# Design review: a minibinder for a bacterial DUF5069 protein

An arginine stands out at this site on a bacterial DUF5069 domain-containing protein, placing a positive charge beside a hydrophobic patch of leucine, valine and aromatic side chains.

Target sequence: MKNVGLRSPSEQVGGFVYFGRMVDQMRAHASGQLPPDYQANLGKGLDELCVNFLGVSYNLVVQYVSEGLSDEAILQSCFGMGHRPSEAEIYNLHVERIHA

Starting minibinder, 83 residues: MIKIFKTLEEAKKLVKEFVDGFEIVEEGGFYTVKFKGKEIKLTELELMYYILYQAIEVYAEKNGINIDSFDYKKFLKKYEKEQ

Predicted starting complex, target first:
Amino acid sequence: MKNVGLRSPSEQVGGFVYFGRMVDQMRAHASGQLPPDYQANLGKGLDELCVNFLGVSYNLVVQYVSEGLSDEAILQSCFGMGHRPSEAEIYNLHVERIHA
Amino acid sequence: MIKIFKTLEEAKKLVKEFVDGFEIVEEGGFYTVKFKGKEIKLTELELMYYILYQAIEVYAEKNGINIDSFDYKKFLKKYEKEQ
Repeated sequence: MKNVGLRSPSEQVGGFVYFGRMVDQMRAHASGQLPPDYQANLGKGLDELCVNFLGVSYNLVVQYVSEGLSDEAILQSCFGMGHRPSEAEIYNLHVERIHA
Repeated sequence: MIKIFKTLEEAKKLVKEFVDGFEIVEEGGFYTVKFKGKEIKLTELELMYYILYQAIEVYAEKNGINIDSFDYKKFLKKYEKEQ
């Protein structure tokens, strides 16, 4: 069995566990490198838990992956659609935009 | 907004059942988690997410369950009985 190169569930992106592993699977699938037994799990189980927590659909995240966004850009896009952004990330962005 | 637990107290009960040595201290709208000699500062939503994944990972490992196909809804219903 080839090494799929998935991050562990405990590895973080922007303070969130599992998200990186979910995105790794999406990217591997999009490039034709995800083994069939992993493909059967896509969007189910902990993937479903992750997107439900973020307040977005699984397919929306797949769409962001297809657009070639970085991990952080995908996560920020999810924050705008469903989940409340981390205060640190939003504070930096909003401080720059308060001067109107 | 999607919440996995109705209250933080329900989340704390779950982690206490499955994860020893997990300490949570609330400080001005943030939560400091002390676990395995490390200290992590989280929002309430991050804390609930972190707690659930830690409990699932411990439970799945203990029972030999494949984490990638884990049925978290069945797991939550087994340990949550509130409306």

Nothing here is measured in a lab: the structures are predictions, and each effect is judged from the computed interface. Every swap is in the binder, and the baseline is the best design so far.

## 1. Positions 2, 66 and 70

The swaps are isoleucine 2 to lysine, asparagine 66 to glutamate and phenylalanine 70 to isoleucine, all in loops. Ile2 rests on target Asn52, Asn66 grazes target Asn41, and Phe70 skims target Gly45 and Leu46. The modelled interface improves, and all three carry forward. Lys2 forms a backbone-to-backbone hydrogen bond with target Phe53, binder Met1 settles against target Phe16 and Phe79, and Glu66 approaches target Arg21. A better-anchored N-terminus may help, though no swap is isolated.

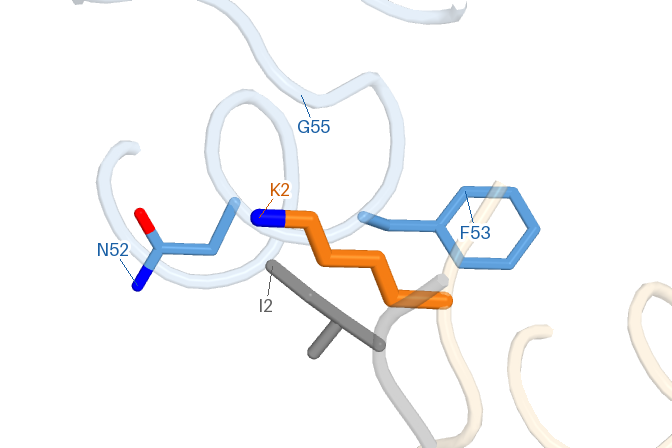
Isoleucine 2 (old side chain, gray) to lysine (new, orange), with target Asn52, Phe53 and Gly55 in blue. In every panel, a dashed line is a polar contact in that particular model; the discussion ignores those that don't recur across predictions.

## 2. Positions 40 and 82

Isoleucine 40 to leucine, in strand 3, accompanies glutamate 82 to asparagine, in helix 3. Neither original residue holds a target contact. The modelled interface improves, making this the baseline. Leu40 just reaches target Gln12, too little to explain the gain.

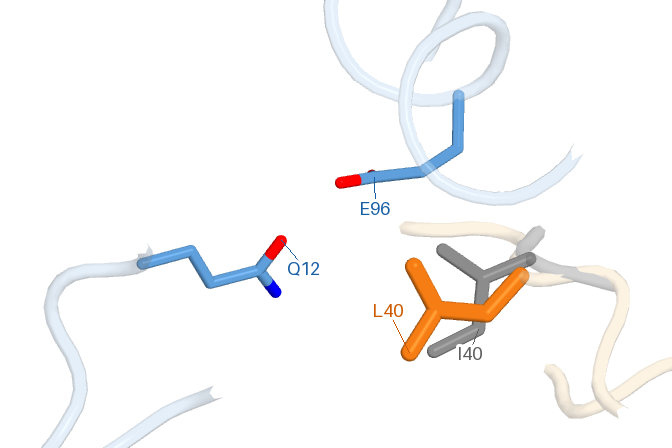
Isoleucine 40 to leucine, near target Gln12 and Glu96.

## 3. Position 80

Glutamate 80 to phenylalanine changes a helix 3 residue with no lasting target contact. The swap improves the modelled interface and is kept. Phe80 also stays clear of the target, so contacts offer no explanation.

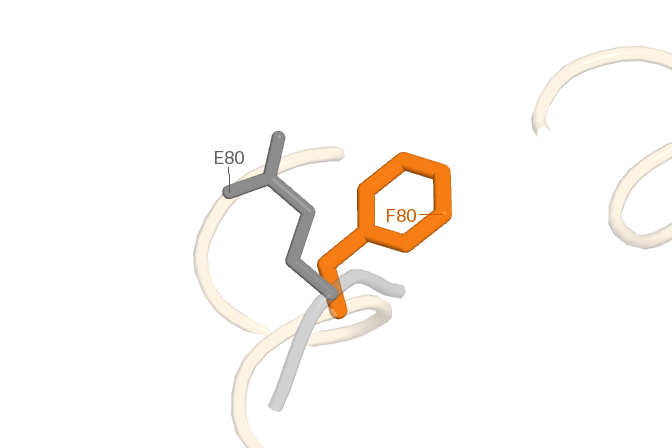
Glutamate 80 to phenylalanine, with no target residue nearby.

## 4. Positions 39, 53 and 57

This variant combines glutamate 39 to alanine, tyrosine 53 to glutamine and glutamate 57 to lysine. Tyr53, in helix 2, nestles among target Val17, Tyr18, Leu46 and Leu49 and hydrogen-bonds to the target backbone at Leu46 and Cys50; both glutamates only brush the target. The modelled interface deteriorates sharply, with no reliable placement of the binder. Losing the well-connected tyrosine is the likeliest cause.

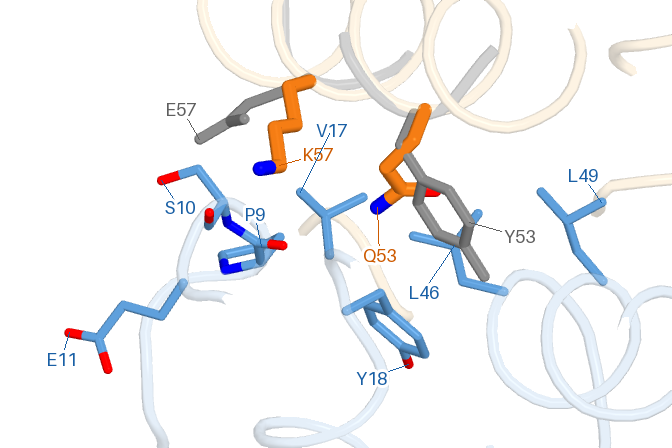
Tyrosine 53 to glutamine and glutamate 57 to lysine, overlaid on the earlier pose near target Pro9, Val17, Tyr18, Leu46 and Leu49.

## 5. Positions 4, 30 and 53

Isoleucine 4 to valine and phenylalanine 30 to leucine join tyrosine 53 to glutamine. Ile4 lies against target Leu49 and Phe53, Phe30 grazes target Glu96, and Tyr53 occupies the hydrophobic patch. A large deterioration of the modelled interface follows. Val4 keeps its partners and Leu30 has none, while Gln53 loses target Leu46 and the backbone bonds. That points toward position 53 without isolating it.

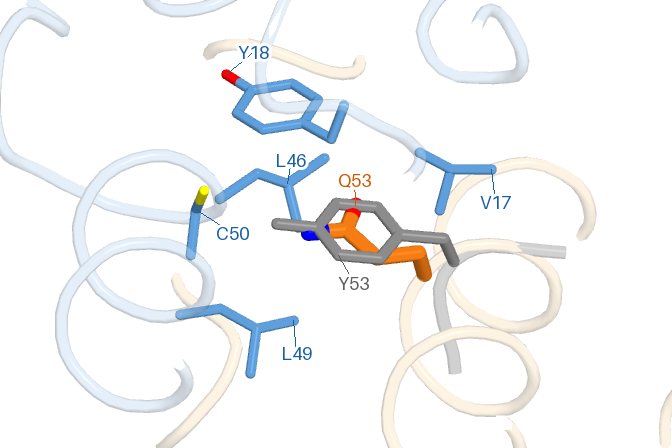
Tyrosine 53 to glutamine, among target Val17, Tyr18, Leu46, Leu49 and Cys50.

## 6. Position 70

Isoleucine 70 to valine trims a loop residue that skims target Gly45 and Leu46. The modelled interface deteriorates, so isoleucine stays. Val70 makes the same light contacts, but a baseline salt bridge between binder Glu66 and target Arg21 disappears. Isoleucine may help position this loop.

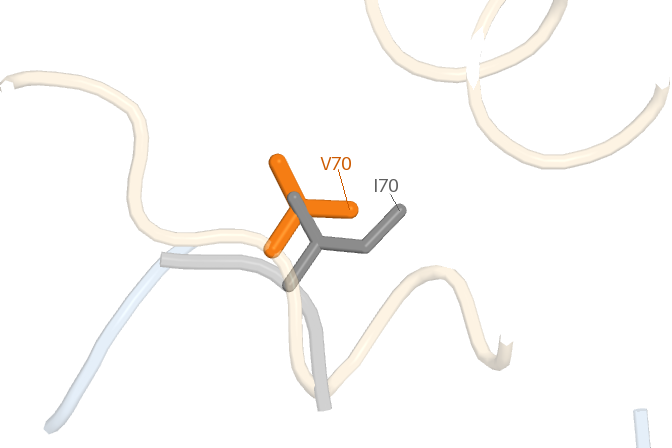
Isoleucine 70 to valine, with no target residue close enough to draw.

## 7. Positions 40, 53 and 68

Here the swaps are leucine 40 to glutamine, tyrosine 53 to asparagine and aspartate 68 to asparagine. Leu40 grazes target Gln12 and Tyr53 fills the patch. Loop residue Asp68 forms a salt bridge with target Arg21 and also engages target Gln25, Tyr38 and Asn41. The modelled interface deteriorates severely, leaving no trustworthy pose. The lost ring and lost charge could both contribute.

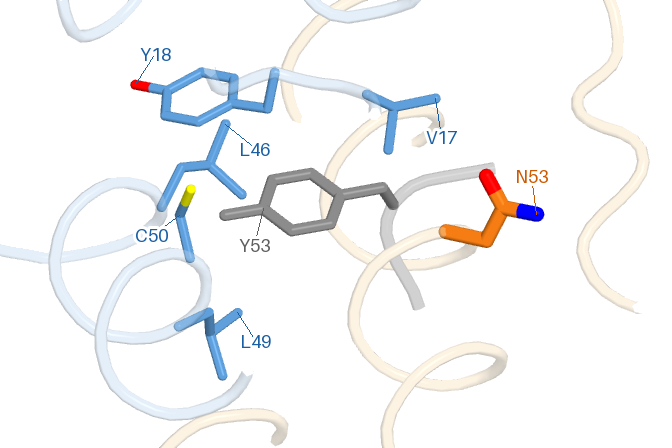
Tyrosine 53 to asparagine, with target Val17, Tyr18, Leu46, Leu49 and Cys50.

## 8. Position 53

Tyrosine 53 to glutamine now comes alone, removing the ring from the hydrophobic patch. This is enough for the modelled interface to deteriorate greatly. Gln53 still touches target Val17, Tyr18, Leu46 and Leu49, but the backbone bonds go, as does binder Glu66's salt bridge. A flexible amide probably fills this space less well than a ring.

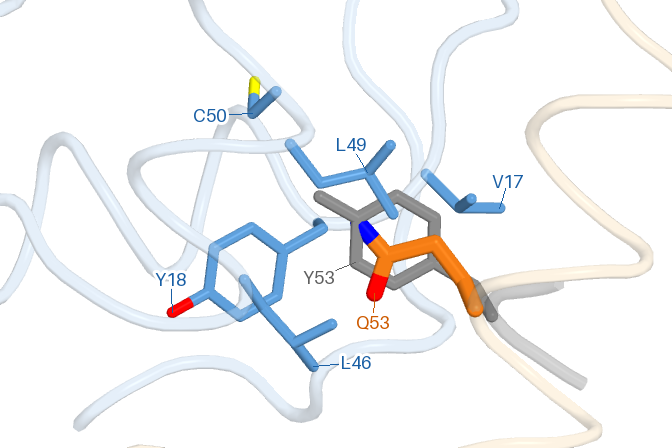
Tyrosine 53 to glutamine, facing target Val17, Tyr18, Leu46, Leu49 and Cys50.

## 9. Positions 40, 41 and 52

Leucine 40 to methionine comes with lysine 41 to alanine and leucine 52 to isoleucine. Leu40 brushes target Gln12, Lys41 brushes target Glu96 and Arg97, and Leu52 leans on target Leu49. The modelled interface deteriorates markedly. Ile52 keeps its partner, but the binder shifts, parting its Met1 from target Phe16 and Phe79 and breaking its Lys2 backbone bond. Any of the swaps might drive the shift.

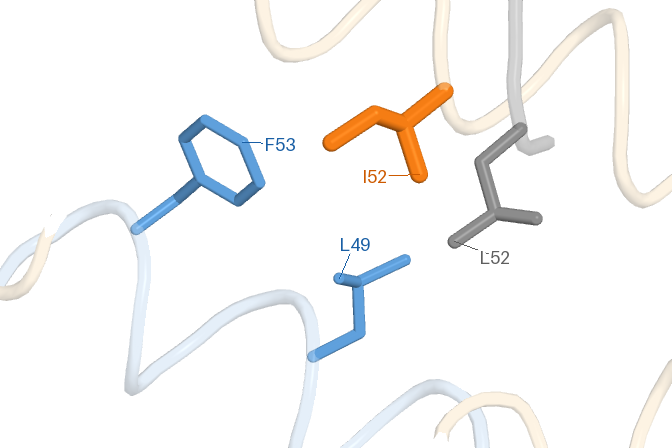
Leucine 52 to isoleucine, beside target Leu49 and Phe53.

## 10. Position 40

Leucine 40 to lysine puts a charge where the strand grazes target Gln12. The result is a steep deterioration of the modelled interface. Lys40 hydrogen-bonds to target Gln12 and the Gly15 backbone, yet binder Lys2 and Ile4 lose target Phe53, and binder Tyr49 loses target Phe16. The new bonds seem to cost more valuable contacts.

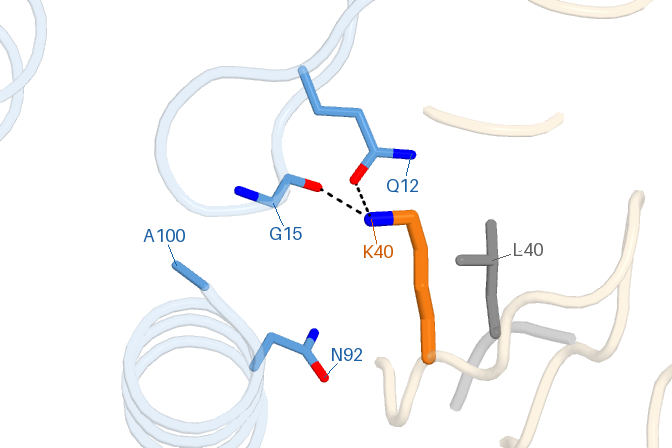
Leucine 40 to lysine, with target Gln12, Gly15, Asn92 and Ala100.

## 11. Positions 46, 50 and 72

This variant changes glutamate 46 to isoleucine, tyrosine 50 to isoleucine and tyrosine 72 to tryptophan, all in helices. Glu46 pairs with target Arg97 and Tyr50 covers target Val17; Tyr72 lies on target Glu48 and Leu49 and hydrogen-bonds to target Asn52. The modelled interface deteriorates heavily, and the pose becomes uncertain. With several contacts disturbed together, the cause is unresolved.

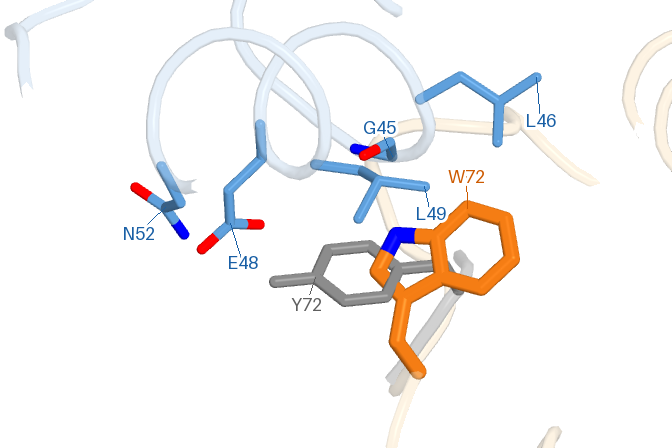
Tyrosine 72 to tryptophan, overlaid on the earlier pose near target Glu48, Leu49 and Asn52.

## 12. Position 53

Tyrosine 53 to histidine replaces the ring that sits in the patch and bonds to the target backbone. The modelled interface holds roughly steady, and the baseline keeps tyrosine. His53 retains the packing partners without those bonds, and binder Tyr49 gains target Cys50. Set against glutamine, this suggests that an aromatic ring matters more than the hydrogen bonds.

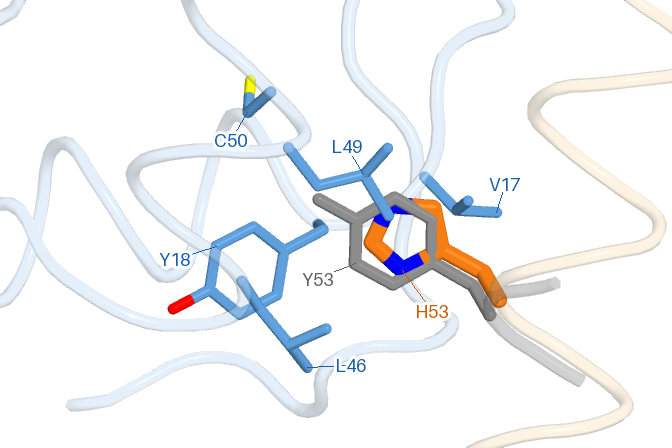
Tyrosine 53 to histidine, amid target Val17, Tyr18, Leu46, Leu49 and Cys50.

## 13. Position 66

Glutamate 66 to isoleucine replaces a salt-bridge partner of target Arg21. The modelled interface deteriorates substantially. Ile66 rests against target Tyr38, and binder Asp68 adds contacts with target Tyr18 and Asn41, but these apparently cannot replace the charge pair.

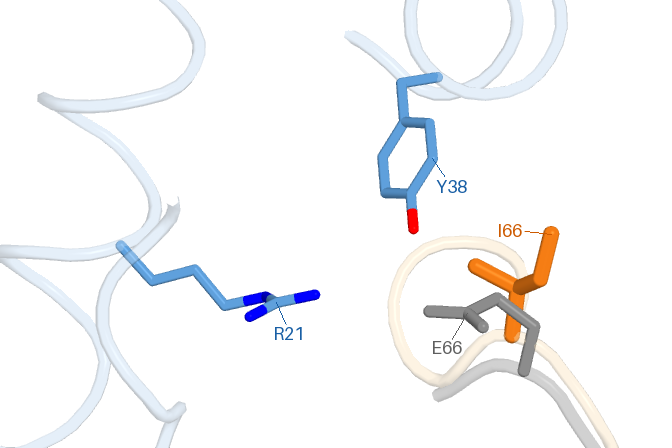
Glutamate 66 to isoleucine, beside target Arg21 and Tyr38.

## 14. Position 41

Lysine 41 to phenylalanine alters a strand residue in light contact with target Glu96 and Arg97. The modelled interface deteriorates drastically, and no dependable pose emerges. A bulky nonpolar ring may suit these charged neighbours poorly, though such faint contacts hardly explain the size of the loss.

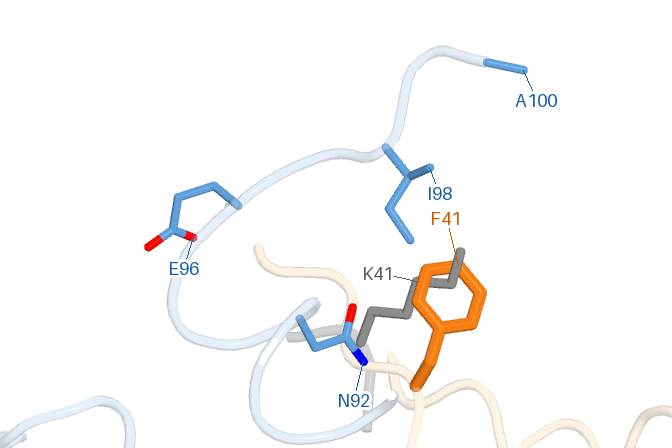
Lysine 41 to phenylalanine, near target Asn92, Glu96, Ile98 and Ala100.

## 15. Positions 53, 57 and 67

Tyrosine 53 to lysine is combined with glutamate 57 to methionine and isoleucine 67 to histidine. Tyr53 fills the patch, Glu57 skims target Ser8 to Ser10, and Ile67 meets target Pro9 and Leu46. The modelled interface deteriorates sharply, and the binder cannot be placed reliably. Polar or charged groups facing hydrophobic surface are a plausible cause.

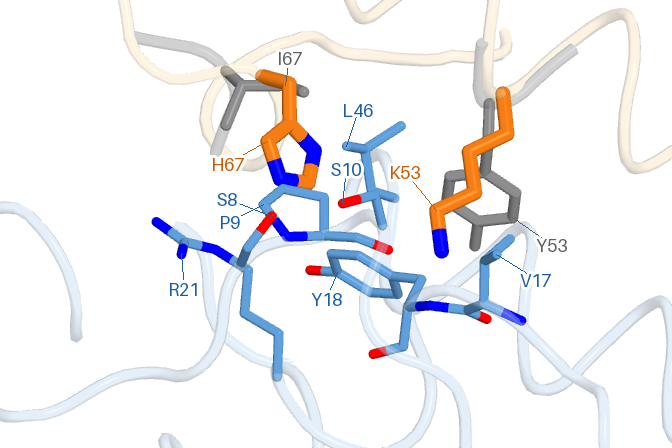
Tyrosine 53 to lysine and isoleucine 67 to histidine, overlaid on the earlier pose near target Pro9, Val17, Tyr18 and Leu46.

## 16. Positions 30 and 72

Phenylalanine 30 to tyrosine accompanies tyrosine 72 to histidine. Phe30 grazes target Glu96, while Tyr72 engages target Glu48, Leu49 and Asn52. Deterioration of the modelled interface is severe, with no credible pose. Histidine may be too short to span those partners, but neither swap is tested alone.

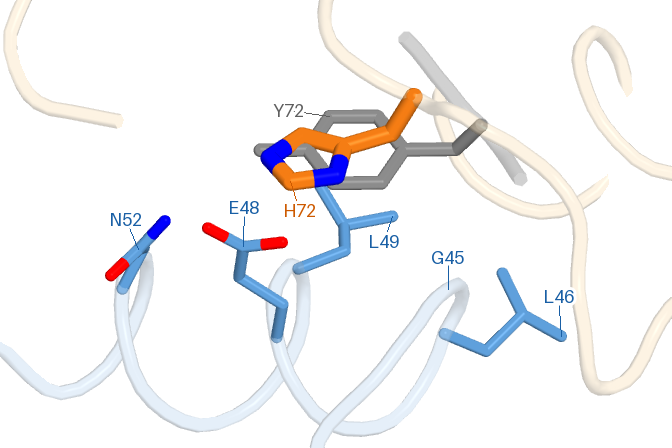
Tyrosine 72 to histidine, by target Glu48, Leu49 and Asn52.

## 17. Position 18

Phenylalanine 18 to tyrosine adds a hydroxyl to a binder helix 1 residue without stable target contact. The modelled interface improves, and the swap is kept. The new tyrosine has no steady target partner either, leaving the gain unexplained.

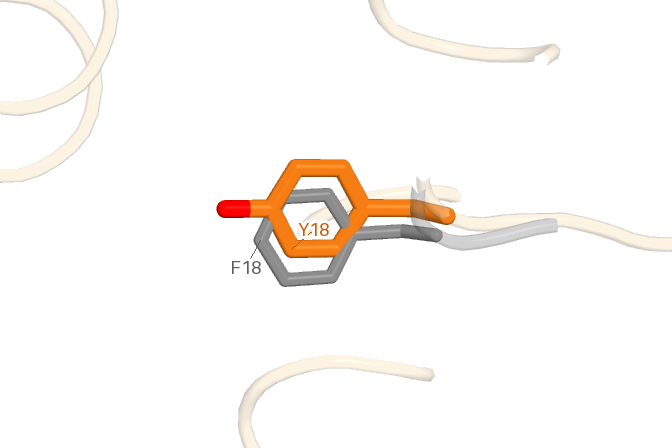
Binder phenylalanine 18 to tyrosine, with no target residue nearby.

## The resulting design

Variant 17 is the best overall, with a confidently predicted interface far better than the starting one. It carries Lys2, Tyr18, Leu40, Glu66, Ile70, Phe80 and Asn82.

Final sequence: MKKIFKTLEEAKKLVKEYVDGFEIVEEGGFYTVKFKGKELKLTELELMYYILYQAIEVYAEKNGIEIDSIDYKKFLKKYFKNQ

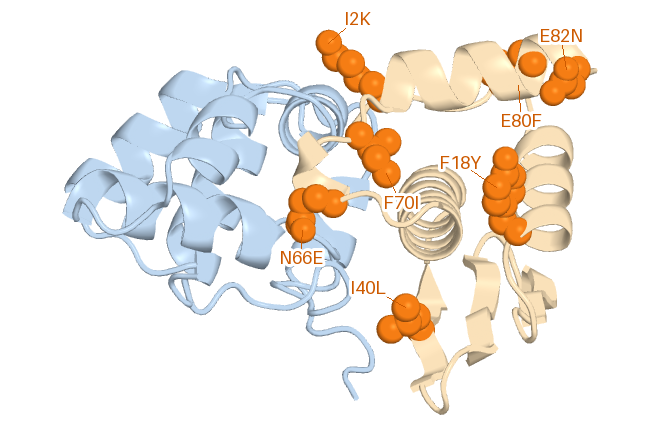
The final complex, with the target pale blue, the binder pale orange and changed side chains as orange spheres.

## What this target wants

The predictions favor an aromatic ring at binder position 53, tyrosine or histidine, against target Val17, Tyr18, Leu46 and Leu49. Binder Tyr49, Tyr50, Leu52, Ile56, Ile67 and Tyr72 extend that packing, though none is tested singly. They also favor acidic side chains facing target Arg21, most clearly binder Glu66, with Asp68 alongside and isoleucine over valine at 70. At the N-terminus, binder Met1, Ile4 and the Lys2 backbone hold target Phe53.

The predictions argue against glutamine at binder position 53, and probably asparagine or lysine there. They also disfavor lysine at 40, phenylalanine at 41 and trading the charge at 66 for hydrophobic contact.